# Side-chain changes in a nanobody against a DUF3284 protein

The target was a DUF3284 domain-containing protein from Bacillales. Its modelled binding site combined a helical surface, bearing both hydrophobic and charged side chains, with neighbouring strands and loops.

Target sequence: MADFRSSVIIAKPLDEVFAYMLDLDNIHEIMPIVVKREKLTEGTITKGTMLKETRRVRASDITSTIEVLEYEENRRFTTKSDSNGLIVEYKYDFYEISEGTQVELEATVKTTGLRMKLTKPFLVKMMKHEDGNQLLNLKDMLEGNHPVEEAEEEKQEEELTEPADEHKKD

Starting nanobody (VHH, 118 residues): QVQLVESGGGLVQAGGSLRLSCAASGFTFSIYGMAWFRRAPGKEREFVAAIIWIDGSLFYTDSVKGRFTISRDHAKNTVSLQMNSLRPEDTAVYYCATYRSSYAPAYWGQGTRVTVSA

This is the structural model for those sequences.
Amino acid sequence: MADFRSSVIIAKPLDEVFAYMLDLDNIHEIMPIVVKREKLTEGTITKGTMLKETRRVRASDITSTIEVLEYEENRRFTTKSDSNGLIVEYKYDFYEISEGTQVELEATVKTTGLRMKLTKPFLVKMMKHEDGNQLLNLKDMLEGNHPVEEAEEEKQEEELTEPADEHKKD
Amino acid sequence: QVQLVESGGGLVQAGGSLRLSCAASGFTFSIYGMAWFRRAPGKEREFVAAIIWIDGSLFYTDSVKGRFTISRDHAKNTVSLQMNSLRPEDTAVYYCATYRSSYAPAYWGQGTRVTVSA
Repeated sequence: MADFRSSVIIAKPLDEVFAYMLDLDNIHEIMPIVVKREKLTEGTITKGTMLKETRRVRASDITSTIEVLEYEENRRFTTKSDSNGLIVEYKYDFYEISEGTQVELEATVKTTGLRMKLTKPFLVKMMKHEDGNQLLNLKDMLEGNHPVEEAEEEKQEEELTEPADEHKKD
Repeated sequence: QVQLVESGGGLVQAGGSLRLSCAASGFTFSIYGMAWFRRAPGKEREFVAAIIWIDGSLFYTDSVKGRFTISRDHAKNTVSLQMNSLRPEDTAVYYCATYRSSYAPAYWGQGTRVTVSA
């Protein structure tokens, strides 16, 4: 079902983690390719909220619309974007644990066009380079300059790809 | 000013080989991936092969695995498709595409014709 998954443990209270992630001013730090997200609908973020997302690739901007499909405060939310025939759903779940907060991400990717479905593994791999570190970035921002905890993802992460080397810097 | 130029197409007998090349120029942005597509007469374009530029990951459609090899030319910002053991069903116009992001439209070349005769 999910095209990729990610999981992290953040040593902060769940409500703080959730609020940080829903604060649109923080999106660039969580997803560096994203310059901003702007709310298009009135009111607080909830199911049915529409966002305009701007991504910067070199000197050019790519805009897309994101719909919040699910929202349960301090529990989970799901976003859906549709950009140039790439439909991405990100489902986030937040769990209170003794160590703080466990955040889980499931990404589901669809491509439009019957013959274009064969490009999906290639496009998913590119998407993972763009967005795949978002939970690690979230952890880093919330924990500040703490050493990154090398917690193995106890929730199953498929080992269908080579593990990233997160220790290459000092 | 953004250009993708394919080359290396032509007429070849079944069992033969061709090497296609795609040169990318005029880009003001990083290339994240390059791919080959083909369109046979009367059919839709279909994916053939791709390379993720930054990590070298390779992707092939099943019908070409073991026969086609995509590679990048480090010196010239180009990607090549070595096509061996060609079959008549490989007859198509082959298009190069470059991707700056999975979220952006691809840039496409004009195509190069490959004809494989029995």

Residues are numbered sequentially along each chain, not by an antibody scheme. In the starting complex, the binder's CDR2 and nearby framework lay against the target's helical stretch from L118 to H129, CDR3 reached between that stretch and the strands, and CDR1 met target R58. All structures were computed, and each outcome reflects a prediction model's assessment of the interface rather than a measurement.

1. As a variant of the starting design, S102V in CDR3 was predicted to be about as effective a binder. Serine had packed against target M126 and M127 and hydrogen-bonded to E130 through both side chain and backbone. Valine, lacking a hydroxyl, gave up the side-chain bond but kept the rest and also reached target L86. The added hydrophobic contact may have offset the polar loss. The mutation was not kept.

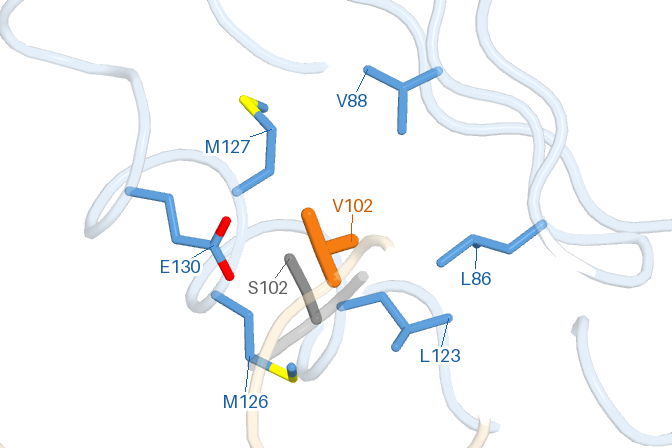
S102V, with the old side chain in gray, the new one in orange, and target residues including L86, M126, M127 and E130 in blue. The close-ups each come from a single predicted structure, whose polar contacts are dashed; the text goes by what most predictions agree on, which may be fewer bonds.

2. For F59L/S101W, the model indicated greatly impaired binding, and the pair was dropped. In CDR2, F59 had rested on target P121, F122 and K125, while S101 in CDR3 had hydrogen-bonded to target E130. The candidate could not be placed reliably on the target. Loss of the aromatic ring, crowding by tryptophan, or both might have been responsible.

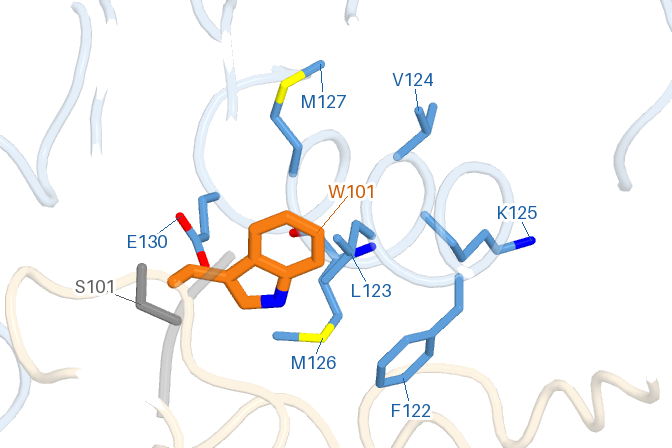
S101W laid onto the earlier design's pose, beside target F122 through M127 and E130.

3. The F29S variant showed better predicted binding and became the best design so far. The CDR1 phenylalanine had only grazed target R58, whereas serine packed against it. Elsewhere, binder S57 gained a hydrogen bond to target K125, and the backbone of binder S102 gained one to target N84. A polar residue may have suited the arginine's surroundings better than a bulky hydrophobic ring.

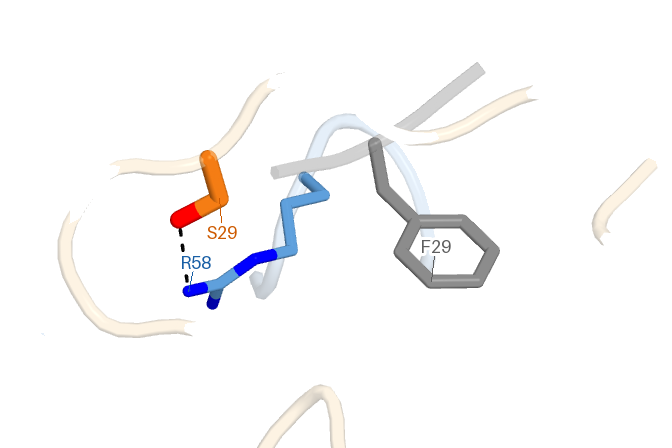
F29S beside target R58, with the old binder laid onto the new pose.

4. By the model's reckoning, the I31L variant was a weaker binder than the best design so far. Neither side chain at this CDR1 position touched the target consistently, yet the pose shifted. Binder F37 and Y99 picked up target L118, while the backbones of binder S102 and A104 lost their hydrogen bonds to target N84. Moving the side-chain branch point may have altered the loop's shape. Isoleucine stayed.

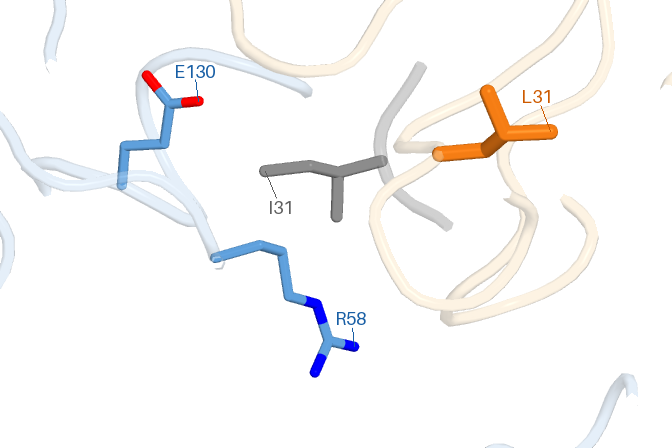
I31L with target R58 and E130.

5. Computationally, the binder carrying Y99T bound less favorably than the best design so far and was set aside. The CDR3 tyrosine had covered target F122, L123 and M126, but the shorter threonine reached only M126. The binder changed position, losing contact between its A50 and target F122, along with the hydrogen bond from its D55 to target H129. This hydrophobic patch appeared to favor tyrosine's broader coverage.

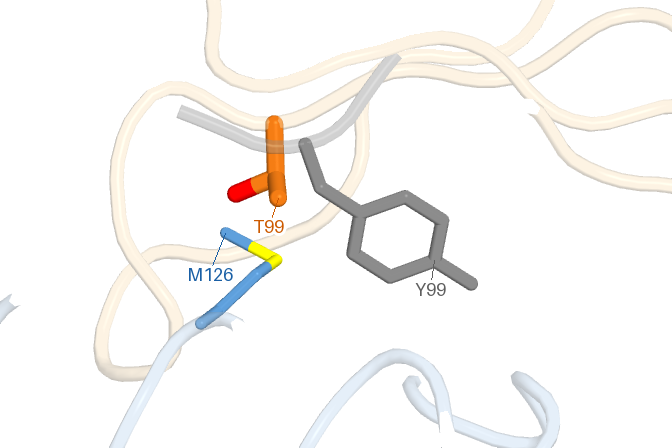
Y99T beside target M126, with the old binder laid onto the new pose.

6. Y99F amounted to a predicted loss for binding. Phenylalanine preserved the ring and its contact with target F122, but in a shifted pose it met M116 and L118 instead of L123 and M126. Binder D55 again parted from target H129. An aromatic ring alone thus seemed insufficient, although no hydrogen bond from the tyrosine hydroxyl explained the preference. Y99 was retained.

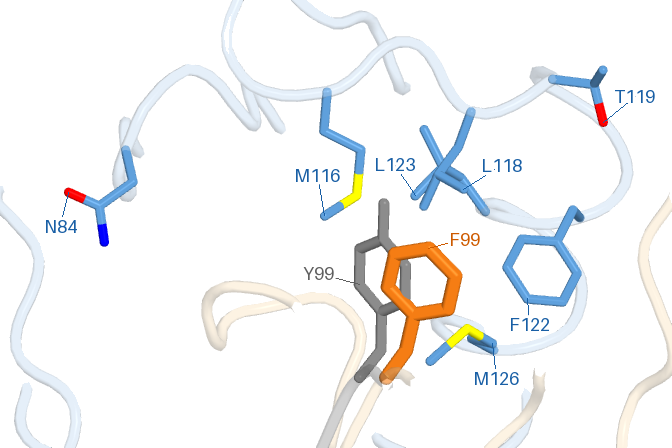
Y99F among target residues including M116, L118, F122, L123 and M126.

7. As a variant of the best design so far, S29Q/I54K was expected to bind about equally well. Glutamine in CDR1 lay against target R58 as serine had. In CDR2, I54 had touched target H129, but lysine found no lasting partner. The pose moved, separating binder D55 from H129 while binder Y32 gained a hydrogen bond to the backbone of target K125. Gains and losses may have balanced, and neither mutation was kept.

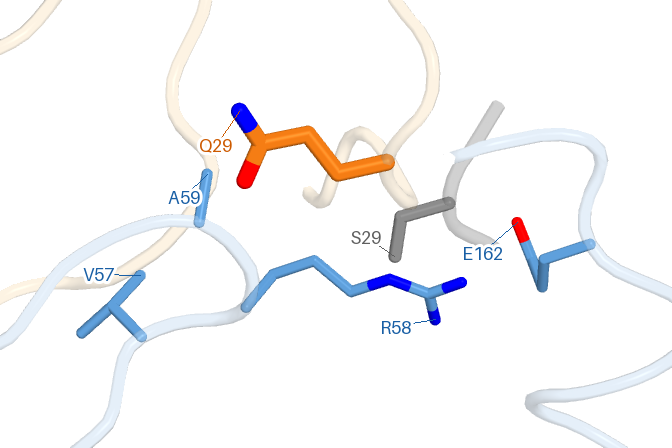
S29Q near target V57, R58 and A59, with the old binder laid onto the new pose.

8. The model's output for Y32N was improved binding, and the mutation was carried forward. The CDR1 tyrosine had only brushed target M126, and asparagine made similarly faint contact with V57 and M126. In CDR3, S102 exchanged its side-chain hydrogen bond to target E130 for bonds to the backbone of L123 and M127. The smaller residue may have let CDR3 settle differently, but its own contacts did not explain the gain.

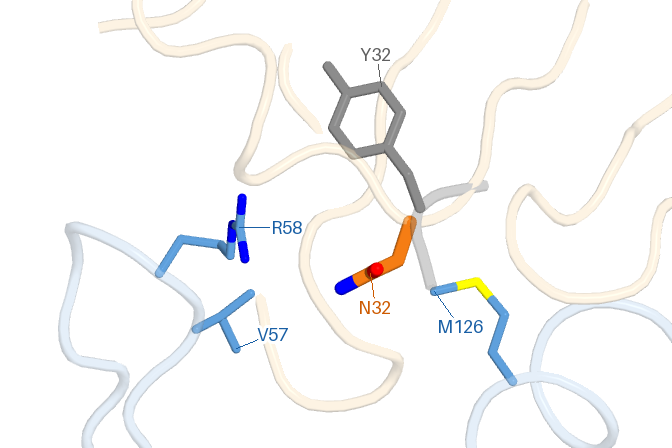
Y32N with target V57, R58 and M126.

9. The A50N/S102M variant showed far poorer predicted binding and was discarded. In CDR2, A50 had sat against target F122, while S102 in CDR3 had fitted closely among target N84, L123, M127 and E130. No dependable pose emerged for the candidate. A polar amide beside the target's phenylalanine could have been costly, as could a long methionine in a confined space, but the two effects could not be separated.

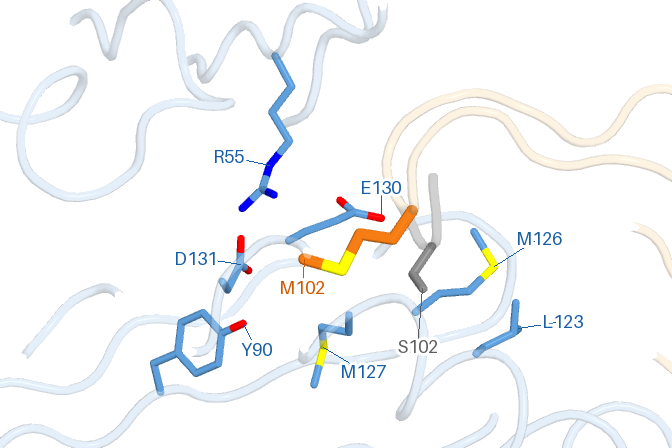
S102M laid onto the earlier design's pose, among target residues including L123, M126, M127 and E130.

10. The model judged the A106P variant a stronger binder than the best design so far, which it replaced. Alanine and proline alike made only glancing contact with target N84. Binder S102 regained its side-chain bond to target E130 and packed against L123, giving up its bonds to the helix backbone. Because proline restricts backbone rotation, it may have steadied a suitable CDR3 conformation.

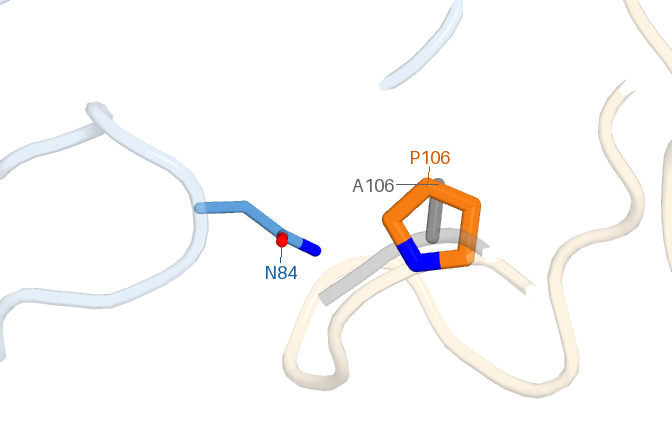
A106P beside target N84.

11. In the computation, the binder carrying F59H compared unfavorably with the best design so far. The CDR2 phenylalanine had spanned target P121, F122 and K125, whereas histidine held only F122. Nearby, binder D55 and S57 lost their hydrogen bonds to target H129 and K125, respectively. A smaller, more polar ring was probably a poorer cover for this largely nonpolar surface, and F59 remained.

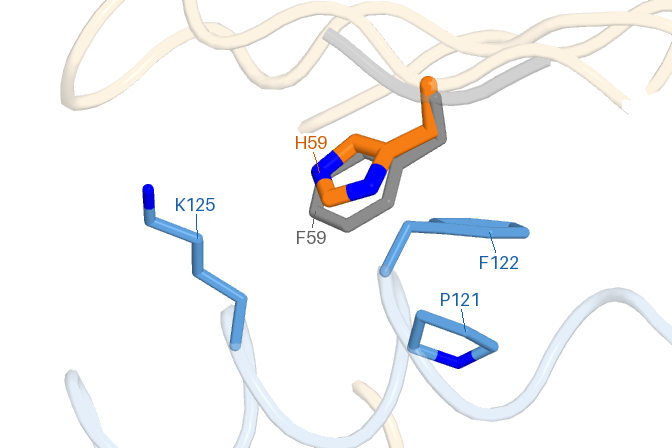
F59H with target P121, F122 and K125.

12. I52L/S102T made little difference to predicted binding and was not adopted. Leucine in CDR2 reproduced isoleucine's packing against target F122, K125 and M126. Threonine in CDR3 kept serine's bonds to target E130 and contact with M127, but traded N84 and L123 for M126. CDR1 gained hydrogen bonds to target R58 as binder D55 left target H129. Together, these conservative changes seemed to preserve the essential chemistry.

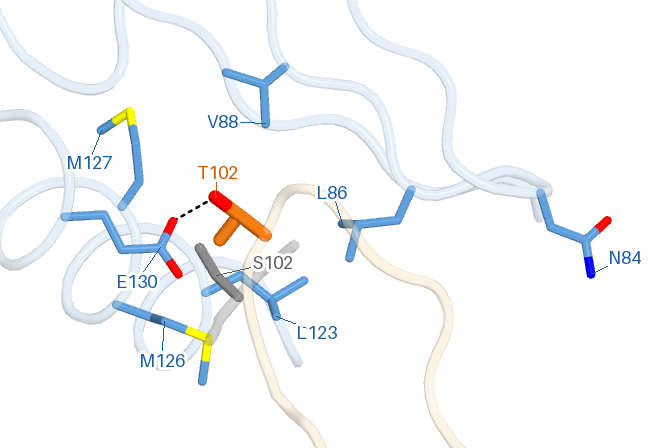
S102T among target residues including N84, M126, M127 and E130.

13. As a variant of the best design so far, S29D/S102A was a stronger predicted binder, and both mutations were kept. In CDR1, aspartate stayed against target R58 and replaced serine's backbone hydrogen bond with a salt bridge. In CDR3, alanine lost the hydroxyl bond to target E130 but retained the backbone bonds to N84 and E130 and the contact with M127, touching M126 in place of L123. Charge pairing and a snug methyl group were both plausible contributors, though neither mutation was tested alone.

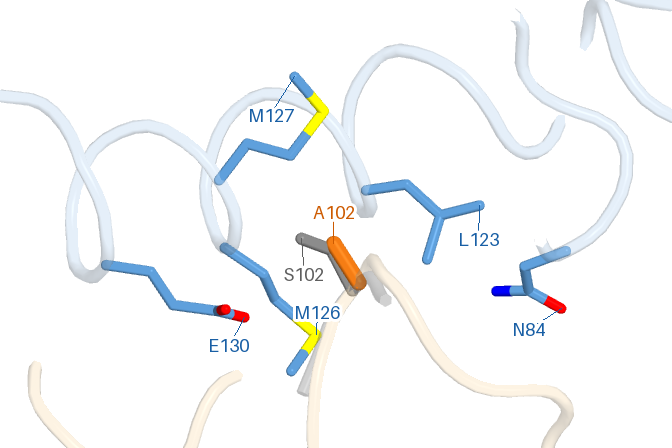
S102A with target N84, L123, M126, M127 and E130.

14. For S57N, the model returned essentially unaltered binding, so serine stayed. The CDR2 serine had hydrogen-bonded to target K125, which asparagine scarcely reached. Salt bridges from binder E44 to target R115 and from binder D55 to K125 also disappeared. These polar links may have contributed little, as often happens where water competes for the same groups.

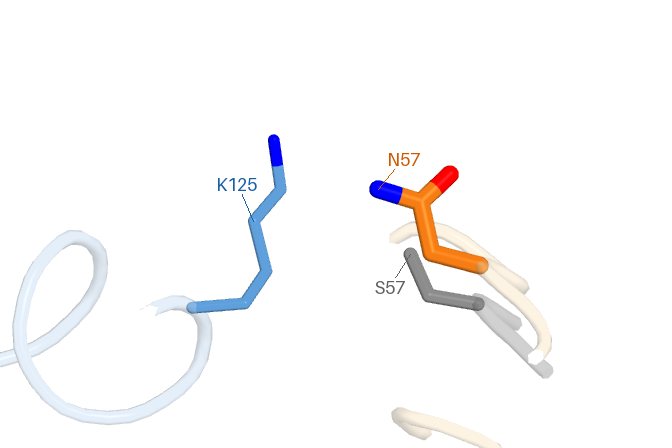
S57N beside target K125.

15. The S101D variant showed much poorer computed binding and was rejected. The CDR3 serine had hydrogen-bonded to target E130. Aspartate instead pressed against target V57 and E130, bringing negative charges together. Binder Y103 also lost contact with E130, and binder A104 lost its backbone bond to target N84. Repulsion in place of a hydrogen bond was the likeliest explanation.

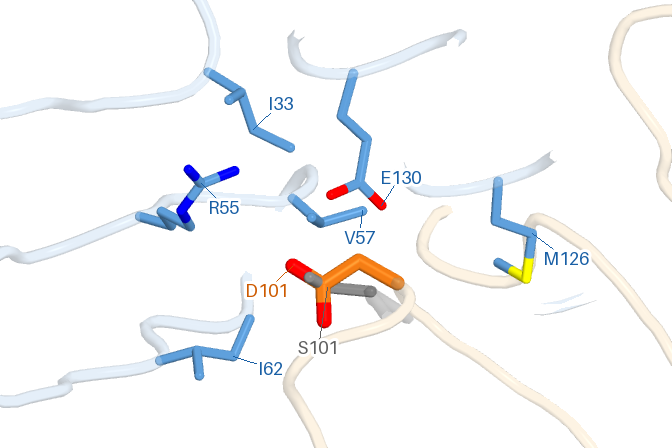
S101D among target residues including R55, V57, M126 and E130.

The best design overall was candidate 13, which carried F29D/Y32N/S102A/A106P relative to the start. It was predicted to bind far better than the starting nanobody, and its interface was modelled with confidence.

Final sequence: QVQLVESGGGLVQAGGSLRLSCAASGFTDSINGMAWFRRAPGKEREFVAAIIWIDGSLFYTDSVKGRFTISRDHAKNTVSLQMNSLRPEDTAVYYCATYRSAYAPPYWGQGTRVTVSA

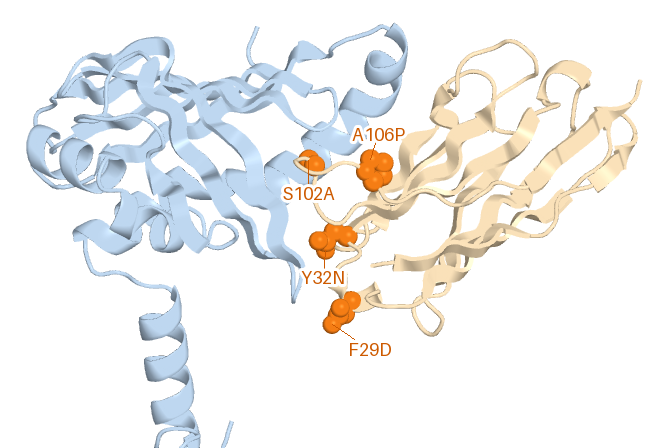
The whole final complex, with the target in pale blue, the binder in pale orange, and side chains that differ from the start as orange spheres.

The predictions favored a binder that covered the target's helical surface with hydrophobic side chains. Binder F47 lay against target L118 and T119, while A50, I52, F59 and Y99 gathered around target F122. Phenylalanine was preferred at binder position 59 and tyrosine specifically at 99, whereas leucine appeared acceptable at 52. Binder Y103, never varied, hydrogen-bonded to target Y90 and D131.

Near target E130, the favored binder had serine at 101 and a compact residue at 102, with CDR3 backbone bonds to target N84 and E130. Facing target R58, it had a polar residue at 29, aspartate in the best design. Asparagine at 32, proline at 106 and isoleucine at 31 were favored despite little direct contact, perhaps through loop shape. Above all, the predictions argued against a negative charge at 101, and against the paired changes that put tryptophan at 101 or methionine at 102.